Variants of a minibinder against a DUF4377 domain-containing protein

The target is a DUF4377 domain-containing protein from Bacteroidales.

Target sequence: MKTKLFLSLFALLALTGCLDDDTPEDKVETVNVAISAMTYIDSPGMENYPMEGLWAKVGNDADYQFLHFQEIEGFTFEPGYAYELQVERTTFSNPPADASRYGYKLIDERSKQPVECTRETTHLYVSAETGSYDWGIPQTDDAPCMRIRESENEDWTNVPFNKIIGFTYEKGNAYELSVEKITLDTQPTDDRCQTVQYVLREIISQTR

Starting binder sequence: MRERLKKRLLEIQAELHDKEDKAYFYYYVSQYTPVNGKYVDADGLTEEQLETILRAVEEYLRDMAEERARR

All structures here are predicted, and every verdict on binding is computed from their interfaces rather than measured.

1. Y27V, in the binder's second helix, is predicted to be harmful relative to the starting design. The tyrosine rests against target F161, N162 and Y169 and hydrogen-bonds to the Y169 backbone. Valine keeps only F161 of these, meeting target Y49 and M51 as the binder shifts position. It is probably too short to fill the site, and the edit is dropped.

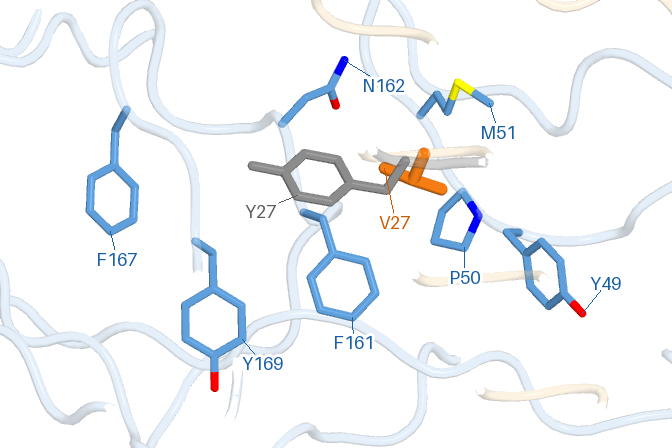
Y27V, with the old side chain gray, the new one orange, and target residues including Y49, M51, F161 and Y169 blue. In every panel, a dashed line is a polar contact in that particular model; a bond that most other predictions lack is treated as absent in the text.

2. Y27L, V35M and D63T together score level with the starting design. L27 touches only target F161, loop residue M35 retains a backbone hydrogen bond to target H68, and T63, in the third helix, gives up a salt bridge to target R208. These losses appear tolerable in combination, but none of the edits is kept.

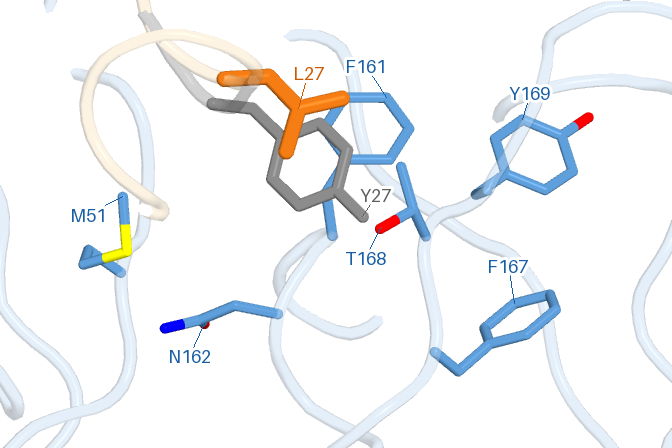
Y27L beside target M51, F161, N162 and Y169.

3. Y26F, in the second helix, is predicted to be harmless. Either ring lies against target Y49, suggesting that the hydroxyl adds little. The starting design remains the best design so far.

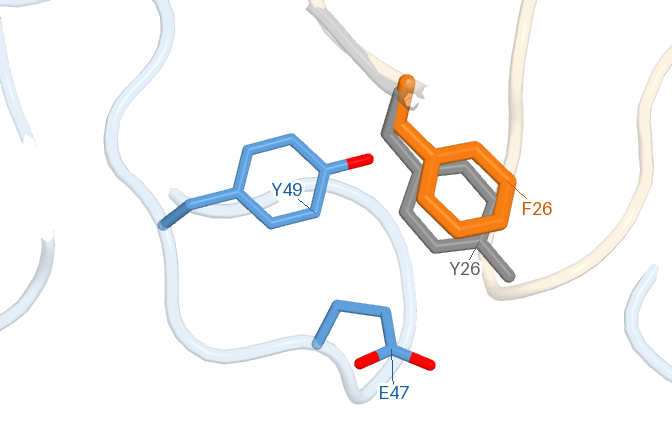
Y26F with target E47 and Y49.

4. For Y27N, the predicted effect is negative. Asparagine touches target M51 and F161 but loses N162 and Y169, while binder P34 loses its packing against target H68 and E71. A small polar side chain seems a poor match for this largely aromatic site, so tyrosine stays.

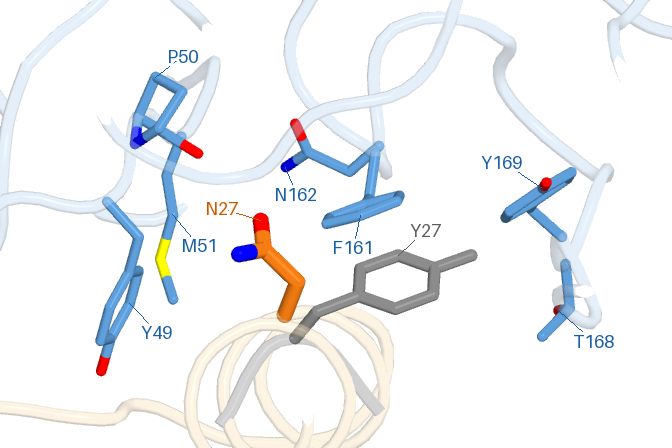
Y27N among target M51, F161, N162 and Y169.

5. Y27E scores far below the best design so far and is rejected. The binder cannot be placed reliably on the target, so there are no new contacts to compare. One plausible cause is the cost of burying a negative charge beside target F161 and Y169.

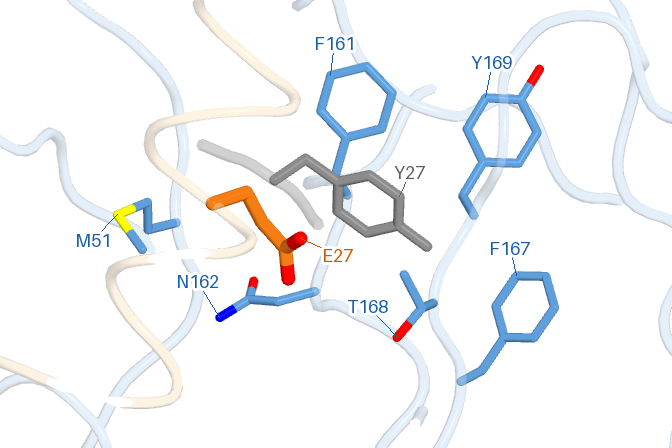
Y27E with target F161, N162 and Y169.

6. Y27L alone has a neutral predicted effect. Leucine keeps the contact with target F161 but loses N162 and Y169, including the hydrogen bond. Longer than valine and less polar than asparagine or glutamate, it may supply just enough hydrophobic bulk in this design. It is not adopted.

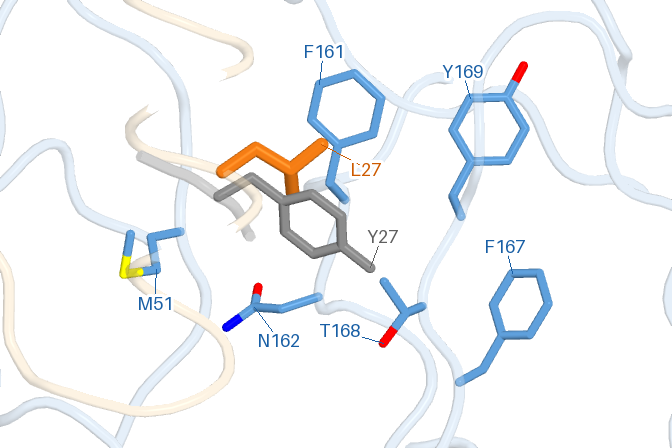
Y27L near target F161, F167 and Y169.

7. G37P, in the binder's loop, scores about the same as the best design so far. Glycine only skims the target loop around P44 to E47, and proline likewise just brushes target G45 and E47. Elsewhere, binder K19 and K22 gain contact with target Y49, while binder V35 loses its hydrogen bond to target H68. Such changes may cancel, and glycine stays.

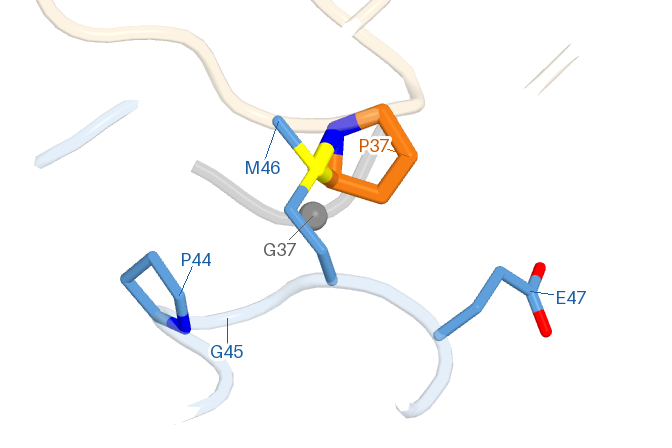
G37P alongside target P44, G45, M46 and E47.

8. V35Q is predicted to be harmless. This loop position hydrogen-bonds to target H68 through its backbone, which probably explains why valine, methionine and glutamine all serve. Binder Y28 gains a hydrogen bond to the backbone of target Y169 without evident benefit, and the edit is set aside.

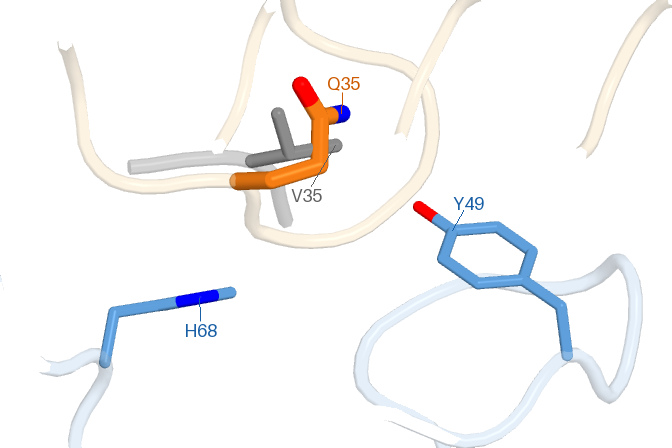
V35Q with target Y49 and H68.

9. N36H is predicted to be helpful. Asparagine at this loop position only grazes the target, whereas histidine hydrogen-bonds to target E71 and sits against S100. Its larger polar ring seems to span a gap that the amide leaves open. Binder K22 also gains a salt bridge to target E47, and binder K38 meets target M46. This variant becomes the best design so far.

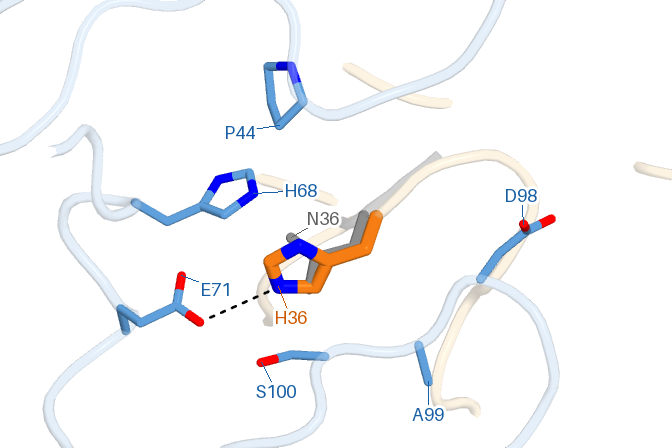
N36H among target H68, E71, D98 and S100.

10. For Y24F, in the second helix, the predicted effect is strongly positive, and the edit is carried forward with H36. Both rings nestle among target T130, F161, Y169 and K171, so these contacts do not explain the gain. Removing the hydroxyl may spare the cost of burying an unpaired polar group. Binder Y28 also gains its hydrogen bond to target Y169, though that bond brought no evident benefit in trial 8.

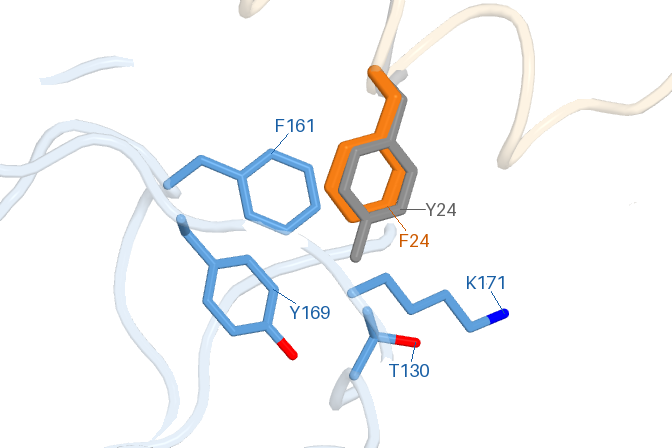
Y24F among target T130, F161, Y169 and K171.

11. Y28F scores level with the best design so far. The ring, on the second helix, still leans on target T168 but can no longer hydrogen-bond to the Y169 backbone, again suggesting that this bond matters little. Tyrosine is retained.

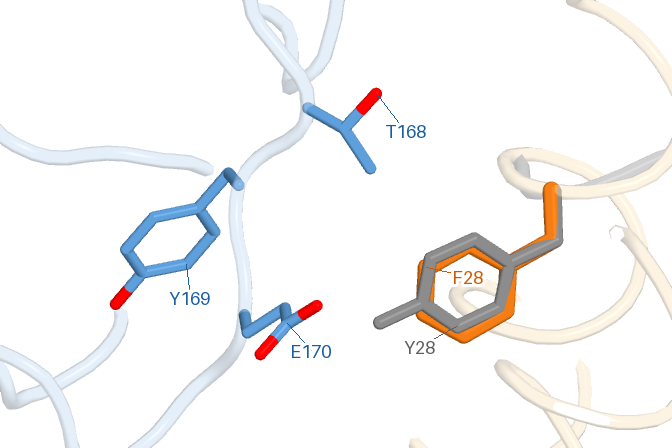
Y28F beside target T168, Y169 and E170.

12. The predicted effect of Y39H, in the binder's loop, is neutral. Histidine covers target P96, D98 and A99 as tyrosine does, so this target loop appears to accept either flat ring. The edit is not kept.

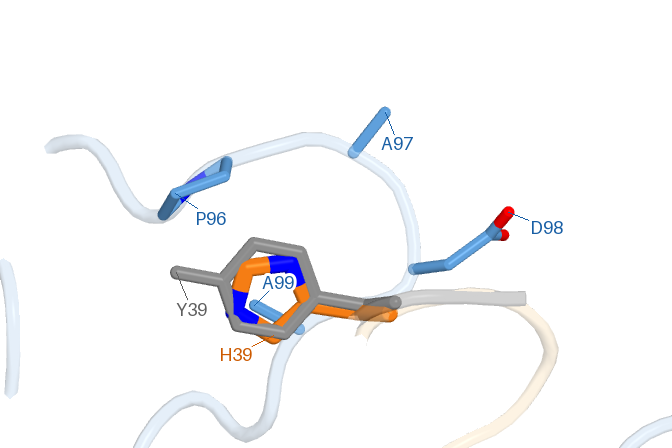
Y39H with target P96, A97, D98 and A99.

13. G37H, G44K and A56Y together score above the best design so far, and all are carried forward. H37 keeps glycine's backbone hydrogen bond to target P44 and loses the one to M46, but now packs against target M46 and D98. The other two positions previously had no lasting contact. Now K44, in the binder's loop, forms a salt bridge with target E73, and Y56, in the third helix, lies against target T168 and E170. The broader interface probably accounts for the gain, although no single edit can be credited.

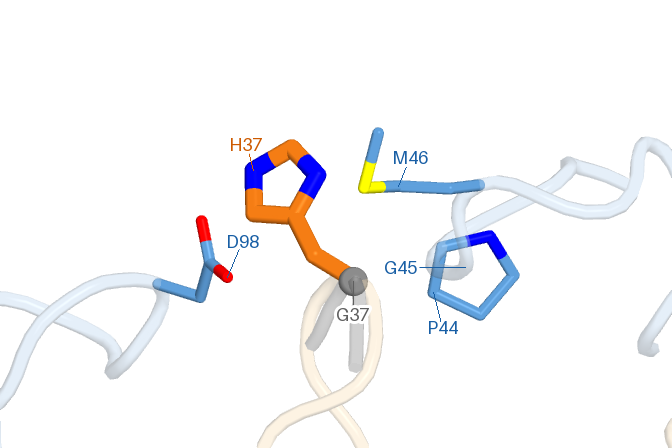
G37H near target P44, G45, M46 and D98.

14. Y27L, repeated on this newer design, is predicted to be very harmful and is discarded. Leucine keeps target F161 but trades N162 and Y169 for Y49, P50 and P144. Along the same helix, binder K19 loses its packing against target P144, and binder E20 against target T130 and K171. The contrast with trial 6 suggests that the accumulated edits make the helix more dependent on Y27 for its seating. Tolerance in one design need not carry over to another.

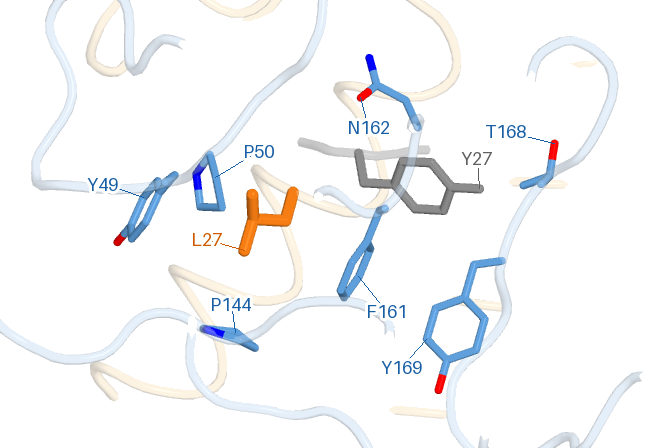
Y27L among target Y49, P50, P144, F161 and Y169.

15. Y27W scores below the best design so far. Tryptophan preserves the contacts with target F161 and N162 and the hydrogen bond to the Y169 backbone, but packs against T168 instead of Y169. The bulkier ring may fit less well even with the bond intact, and tyrosine stays.

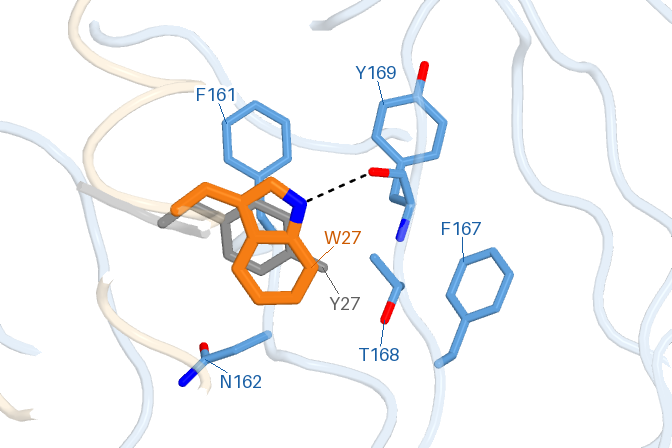
Y27W beside target F161, N162, T168 and Y169.

16. K19Q, H37R and K38Y are jointly predicted to be harmless. Q19, in the second helix, still touches target P144 and adds a hydrogen bond to the backbone of target D142. In the loop, R37 keeps histidine's contacts and adds a salt bridge to target D98, while Y38 rests on target M46 where lysine only brushed D98. The new polar bonds may merely replace interactions with water, and the edits are not kept.

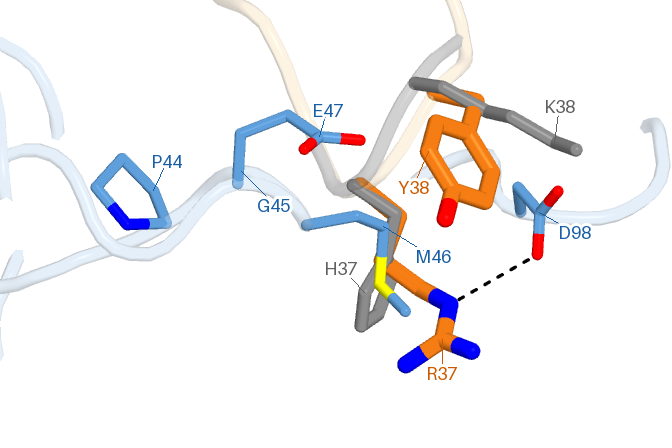
H37R and K38Y with target P44, M46, E47 and D98.

The best design overall comes from trial 13. It carries Y24F, N36H, G37H, G44K and A56Y, and its predicted binding scores far above that of the starting design.

Final binder sequence: MRERLKKRLLEIQAELHDKEDKAFFYYYVSQYTPVHHKYVDADKLTEEQLETILRYVEEYLRDMAEERARR

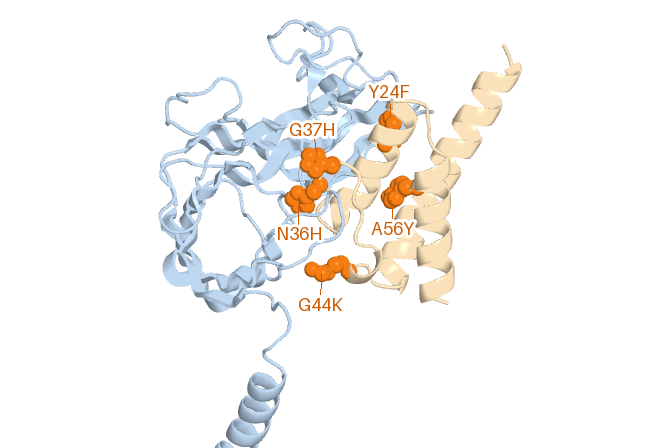
The whole final complex, with the target pale blue, the binder pale orange, and side chains that differ from the start as orange spheres.

Against this target, the predictions favor two aromatic side chains on the binder's second helix, set against target F161 and Y169: phenylalanine rather than tyrosine at position 24, and tyrosine at 27. In the binder's loop they favor histidine at 36, reaching target E71 and S100. As a group, they also favor binder H37 against target M46 and D98, a positive K44 opposite target E73, and an aromatic Y56 over target T168 and E170.

Binder positions 26, 28 and 39 accept the alternative rings tried, and position 35, which bonds through its backbone, accepts varied side chains. Extra contacts from positions 19, 37 and 38 together bring no further predicted gain. The edits to avoid are at position 27, where the predictions disfavor valine, asparagine, tryptophan and especially glutamate, and strongly disfavor leucine once the other favored residues are in place.